Designing a minibinder against phospholipase D

The target is a phospholipase D from Pseudomonadota, possibly a single domain of it: MKKSSLRILPLLSLALLFTTSAPAFEQAQDIRSHAAAVSGTVQVLFTPEDDATGQIVQAIEHAQRQVLVQTFSFTSREISEALISAKQRGVDVRVVTDADQIRRMERSKVPTVAAGGVPVFVDSLHDSAHNKVMVIDAGSANPVVITGSFNFTHAAQFKNAENLLIFRGNRELTAAYLENWLRHREHSQPLVK

The starting binder has 63 residues: MKELMKNIYKNLAKIIILKYGRMIKKALKEGDKEKAKKLYEKLIKSLKFLKESYEEWKKKQKQ

The site combines a charged loop (D98 to R104), helical residues including M105 and P111, strand residue V122, the loop from S124 to D127, and the tail from Q189 to K193. The binder's first helix runs from target A115 and V192 to D100 and H126, while its second lies along target I102 to E106. Every structure here is a model, and every verdict on binding is a prediction drawn from a modeled interface, not a measurement.

Each step mutates the binder and is compared with the reference, the best design so far. Residues numbered up to 63 are the binder's, and higher numbers are the target's.

Step 1. I8->K + Y20->F is computed to be strongly unfavorable, and no reliable complex emerges. In the reference, I8 sits among target P111, A114, A115, L191 and V192, and Y20 hydrogen bonds to D100. Lysine would bring charge into a nonpolar patch, while phenylalanine lacks tyrosine's hydroxyl. Either could be responsible.

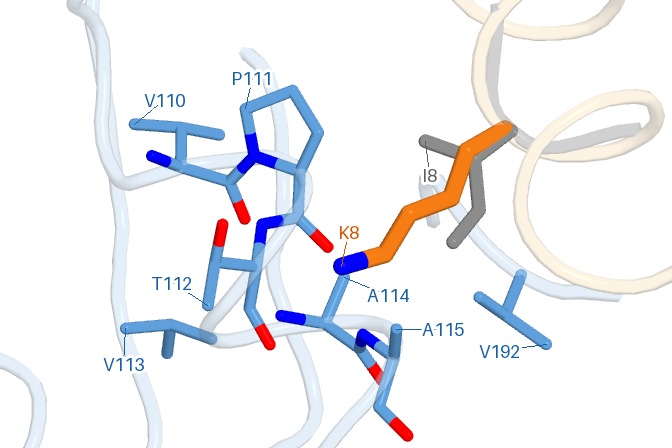
I8->K overlaid on the reference pose near target P111, A114, A115 and V192, with the old side chain gray, the new one orange and target residues blue. Dashes in these pictures mark polar contacts in a single prediction; a bond that most other predictions lack is treated as absent in the text.

Step 2. Y9->A + S53->M is also computed to be very unfavorable, leaving the binder's placement uncertain. Y9 rests on target P111, which alanine may be too short to reach. S53 fits against M105 and E106 and hydrogen bonds to the E106 backbone, a small polar role that methionine probably cannot fill.

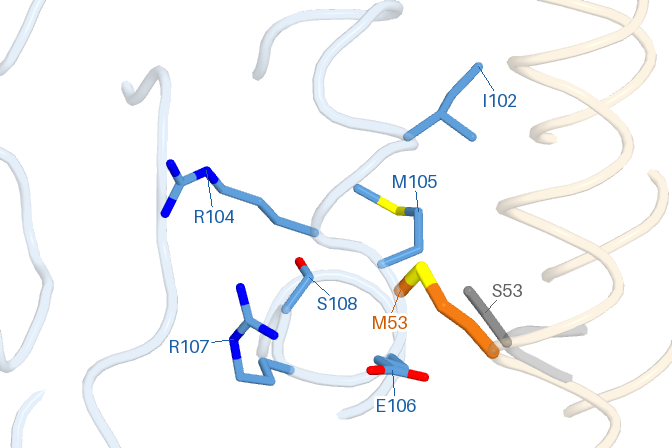
S53->M overlaid on the reference pose beside target M105 and E106.

Step 3. For L12->S + I15->D + R22->K + F49->M, the computed effect is heavily unfavorable, with no trustworthy pose. L12 covers target L191, I15 lies on V122 and Q189, R22 hydrogen bonds to the S124 backbone, and F49 spans I102 to R104. Making two neighboring hydrophobic positions polar is a plausible cause, though all four mutations disturb contacts.

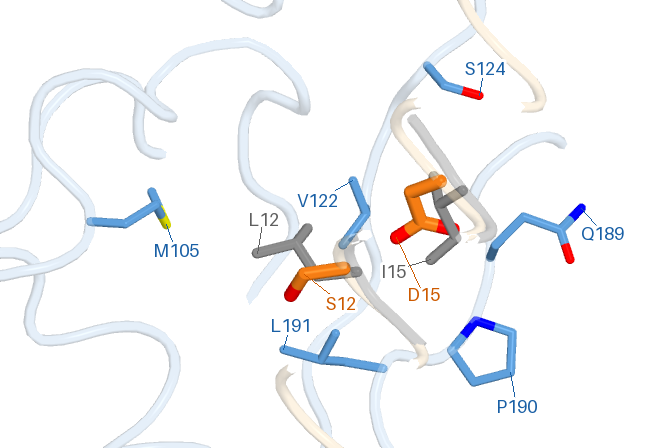
I15->D and L12->S overlaid on the reference pose near target V122, Q189 and L191.

Step 4. N11->H + K60->A is computed to be strongly unfavorable, again without a dependable complex. N11 hydrogen bonds to the backbone of target L191, and a histidine ring may not reproduce that geometry. K60 has no lasting target contact, so suspicion falls on position 11, without proof.

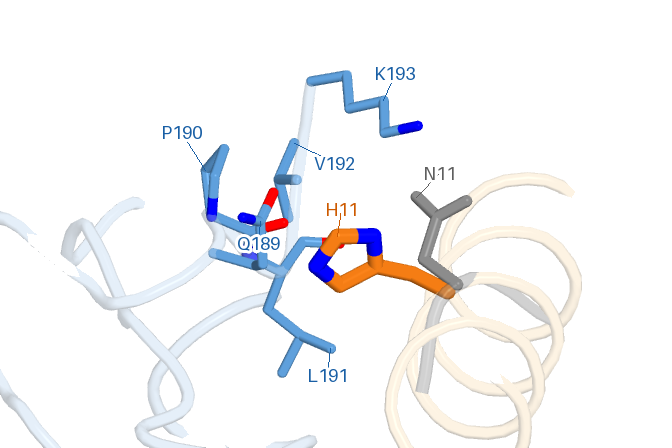
N11->H overlaid on the reference pose along target Q189 to K193.

Step 5. L39->H + F49->E is computed to be strongly favorable, and both mutations enter the reference. F49 lay against target I102, R103 and R104, whereas E49 leans on R103 and forms a salt bridge with it. An acid plausibly suits this arginine-bearing loop better than an aromatic ring. Position 39 stays off the interface, though an indirect contribution is possible. The first helix also adjusts: M1 reaches A115, M5 reaches M105 and N7 bonds to the K193 backbone, while I8 leaves A114 and A115, and Y9 leaves P111.

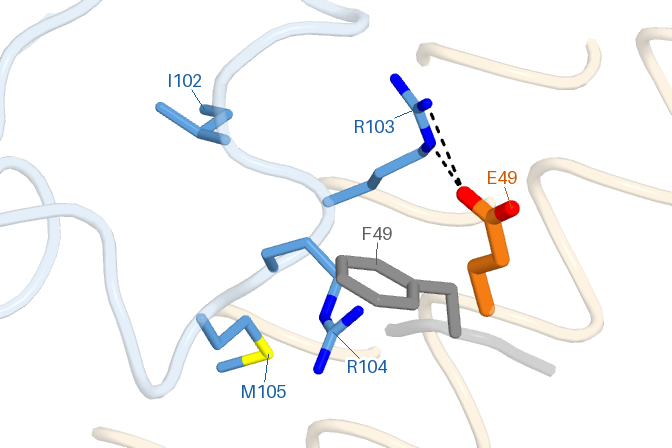
F49->E beside target I102, R103, R104 and M105.

Step 6. N7->K + M23->F + E41->N + E49->D is computed to be roughly neutral, so the reference stays. D49 keeps the salt bridge with target R103, suggesting that either acid can serve. F23 settles against D127, which methionine only grazed, but K7 gives up the bond to the K193 backbone. Position 41 makes no steady contact. Gains and losses may cancel.

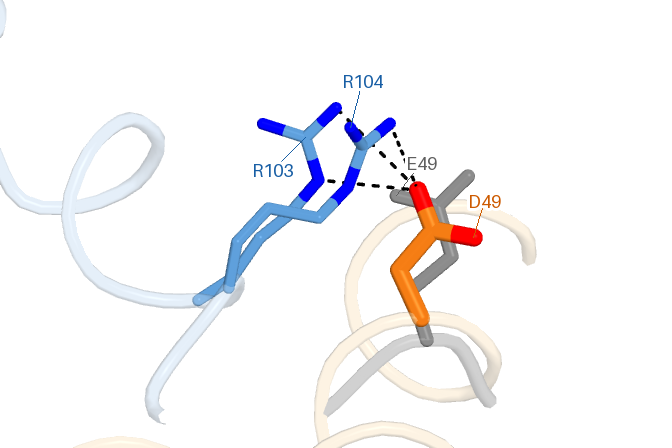
E49->D next to target R103 and R104.

Step 7. N11->I + L12->E + R22->Q + E56->I is computed to be highly unfavorable, and the model cannot place the binder with confidence. Isoleucine can reproduce neither N11's hydrogen bond to the target L191 backbone nor E56's salt bridge with R104. Glutamate puts charge where L12 meets I102, and glutamine may fall short of R22's partners, S124 and L125. No single cause can be picked out.

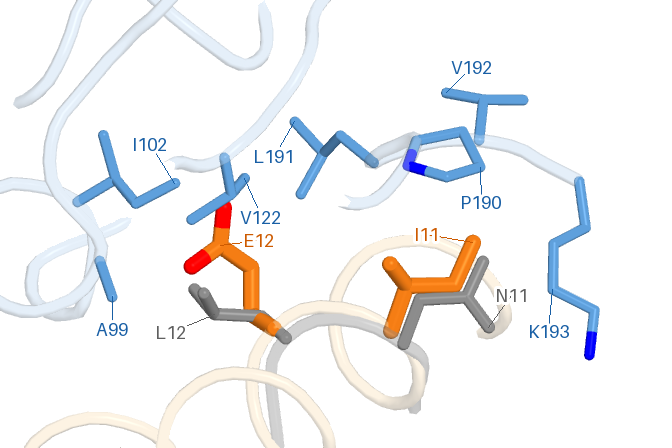
L12->E and N11->I overlaid on the reference pose near target I102, L191 and K193.

Step 8. The computed result of I8->M + K38->E is strongly unfavorable, with no convincing pose. I8 touches target M105, P111, L191 and V192, and K38 has no steady target contact. Methionine is more flexible than isoleucine but still nonpolar, so these contacts do not explain so large a drop.

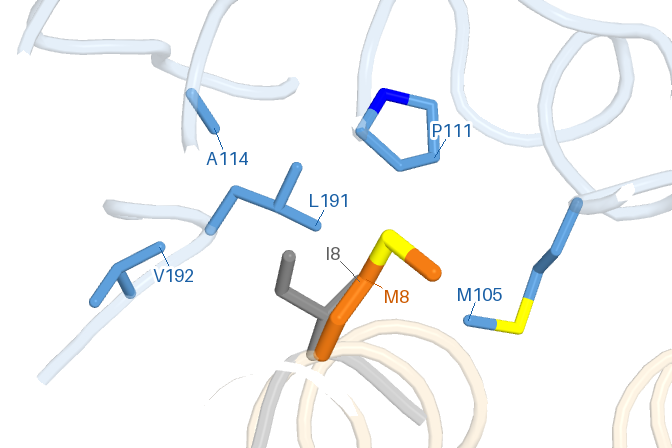
I8->M overlaid on the reference pose among target M105, P111, L191 and V192.

Step 9. N7->E + I8->M + Y20->R + K38->E is computed to be favorable, and all four are carried forward. R20 replaces tyrosine's hydrogen bond to target D100 with salt bridges to both D100 and D127. E7 keeps the K193 backbone bond and adds contact with V192. M8 retains isoleucine's partners and also reaches A114 and A115, while E38 stays off the interface. Nearby, L12 and I16 gain contact with A99. This variant differs from step 8 only by E7 and R20, so one or both account for the reversal: a mutation's effect can depend on its company.

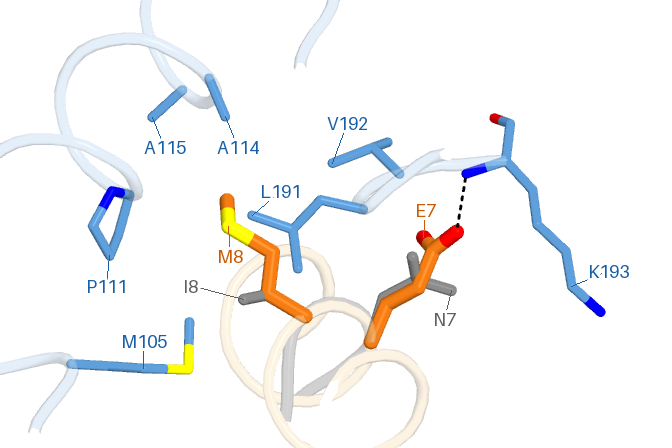
I8->M and N7->E near target P111, A114, A115, V192 and K193.

Step 10. L4->R + Y9->W + L50->I + E56->K is computed to be very unfavorable. R4 keeps target V192 but loses A115, and I50 keeps R103 but loses M105. W9 lies on M105 as tyrosine did. K56 trades the salt bridge with R104 for one with E106, removing a like-charge pairing. That apparent repair does not rescue the set, perhaps because nonpolar packing thins on both helices.

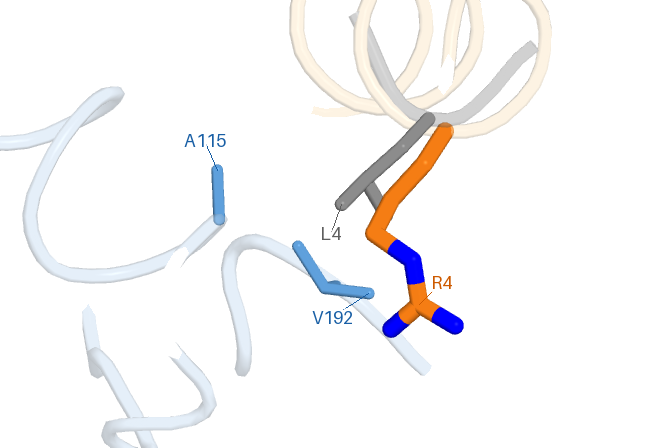
L4->R beside target A115 and V192.

Step 11. M8->R + S46->Q + E49->H + S53->F is computed to be sharply unfavorable and yields no reliable complex. Arginine would carry charge into the nonpolar patch around target P111 and L191. On the second helix, the mutations threaten S46's hydrogen bond to D100, E49's salt bridge with R103, and S53's bonds to E106 and the M105 backbone. Any of these could contribute.

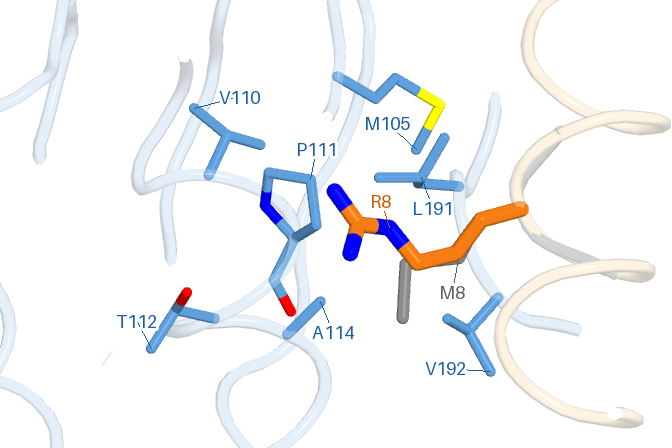
M8->R overlaid on the reference pose among target M105, P111, L191 and V192.

Step 12. M8->S + I15->E is computed to be strongly unfavorable. The binder adopts a different pose, in which S8 only brushes target L178 and L182 and E15 has no steady partner. In the reference, M8 fills the patch around P111 and L191, and I15 covers V122 and Q189. These two hydrophobic side chains probably help hold the first helix in place.

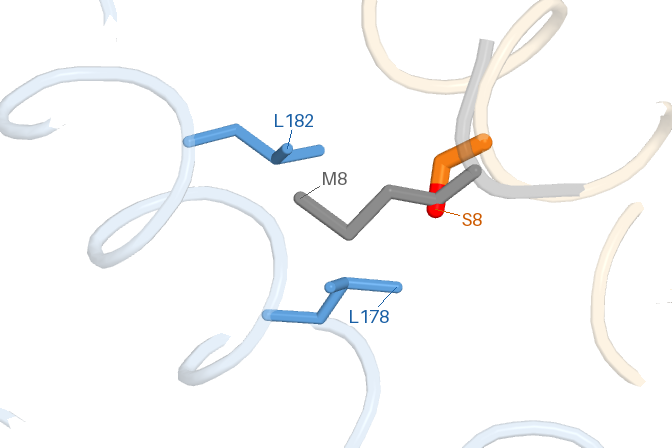
M8->S near target L178 and L182, with the reference binder overlaid on the variant's pose.

Step 13. With M1->D + Y9->M, the computed change is unfavorable, though less drastically. D1 loses methionine's contact with target A115. M9 still touches M105, and M5 now does too, but M8 and L12 lose it and E7 slips off V192. The start of the first helix seems to sit less snugly, through either mutation or both.

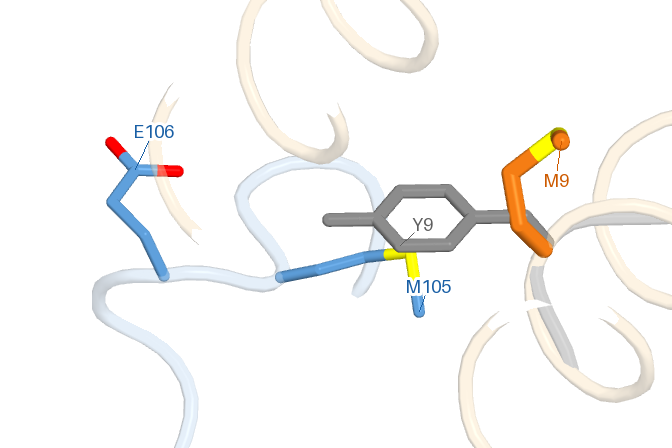
Y9->M beside target M105 and E106.

Step 14. L12->R + E52->H + S53->K + E56->Y is computed to be heavily unfavorable, and no credible pose is found. L12 nestles among target A99, I102 and M105, an unpromising place for a charge. E52 and E56 both form salt bridges with R104, and S53 rests against it. The mutations remove both acids and put a lysine beside that arginine, which likely spoils the charge match.

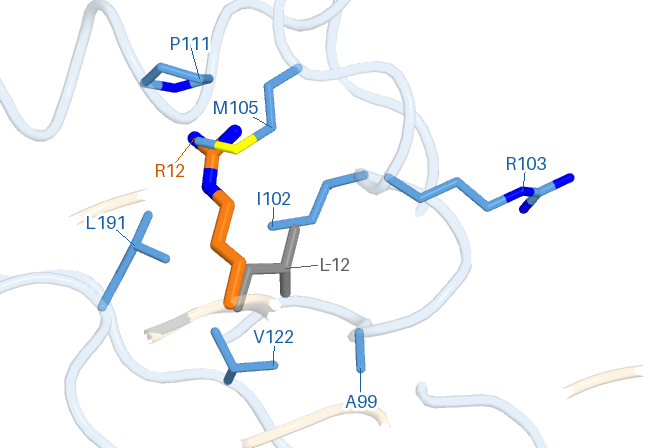
L12->R overlaid on the reference pose among target A99, I102 and M105.

Step 15. A13->G + L18->A + M23->F + Y40->K is computed to be favorable and becomes the reference. M23 touched target H126 and D127, and the broader F23 ring adds L125. R22 leaves L125 but gains another hydrogen bond to S124, and E49 now also leans on R104. Positions 13, 18 and 40 have no steady target contact before or after. F23 is the most visible explanation, but it also appeared in the neutral step 6, and the other mutations may act indirectly.

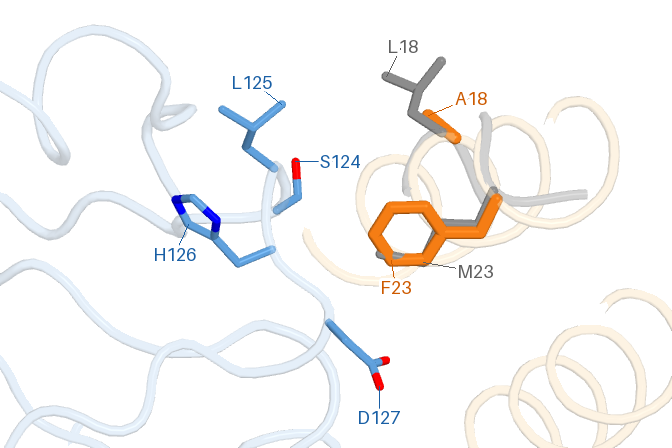
M23->F and L18->A near target S124, L125, H126 and D127.

Step 16. M8->L + L50->E + E52->Q + E56->Q is computed to be strongly unfavorable. L8 keeps target P111, L191 and V192 but misses M105. E50 also loses M105 and hardly reaches R103. Q52 and Q56 resemble glutamate in shape but lack its charge, and both salt bridges with R104 vanish. New contacts from N11 and L12 to the target's tail do not compensate, suggesting that M105, R104 or both matter more.

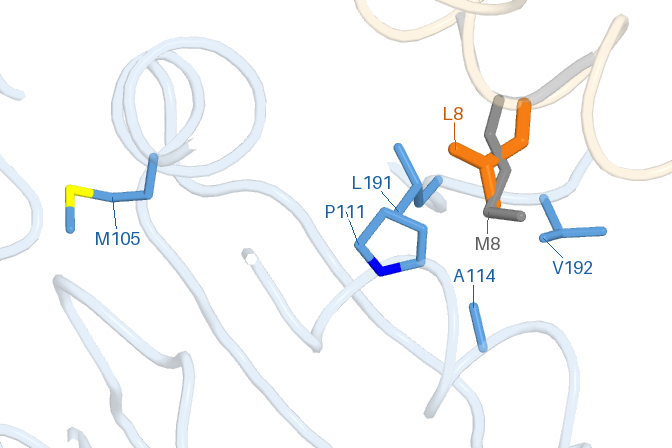
M8->L among target M105, P111, L191 and V192.

Step 17. E7->K + L12->F + I16->V + K19->Y is computed to be very unfavorable, with the placement unresolved. K19 forms a salt bridge with target D100 and hydrogen bonds to the H126 and D127 backbone, a network tyrosine is unlikely to preserve. F12 may crowd A99, I102 and M105, V16 may fall short of A99, and K7 endangers the K193 backbone bond. Their separate effects are unknown.

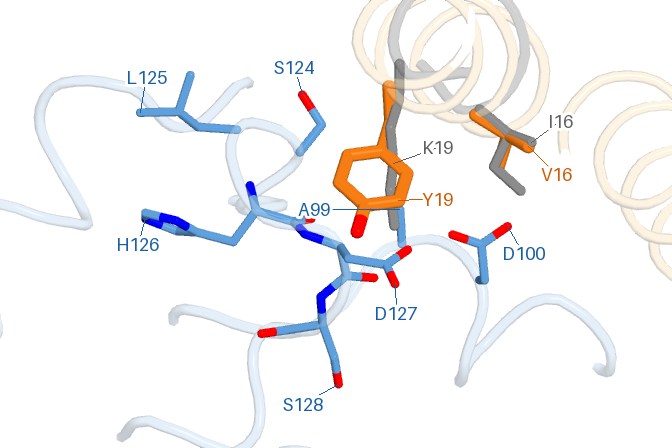
K19->Y and I16->V overlaid on the reference pose near target A99, D100, H126 and D127.

The best design overall is that of step 15, which carries the mutations of steps 5, 9 and 15 and is predicted to bind far better than the start, with a confidently modeled interface: MKELMKEMYKNLGKIIIAKRGRFIKKALKEGDKEKAKEHKEKLIKSLKELKESYEEWKKKQKQ

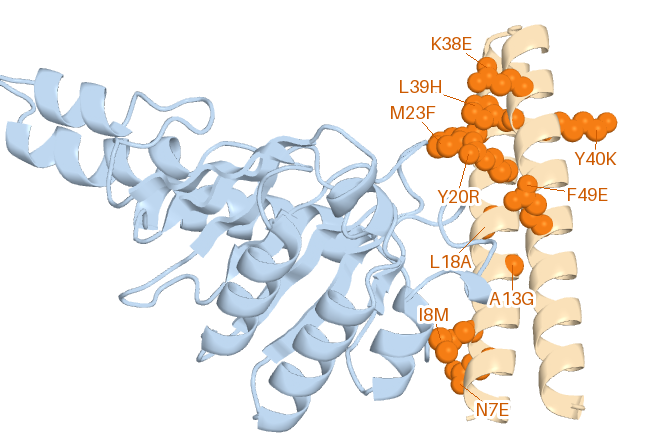
The whole final complex, with the target pale blue, the binder pale orange and side chains that differ from the start as orange spheres.

What does this target want from a binder? Since every step combines mutations, the preferences at single positions are inferences. The predictions favor a nonpolar stripe along the first helix: L4 on target A115 and V192, M8 among M105, P111, L191 and V192, L12 and I16 around A99, and I15 on V122. Methionine at position 8 is favored only alongside E7 and R20. L50 helps cover target M105, and F23 lies across L125 to D127.

Around this core, the predictions favor complementary charges: basic K19, R20 and K42 facing target D100 and D127, and acids at 49, 52 and 56 facing R103 and R104. They also favor hydrogen bonds from E7 and N11 to the backbone of the target's tail and from R22 to S124, with small serines at 46 and 53 bonding to D100 and E106.

The predictions argue against charged or small polar residues at 8, 12 and 15, bulky side chains at 53, replacing N11, and removing the acids that face target R104.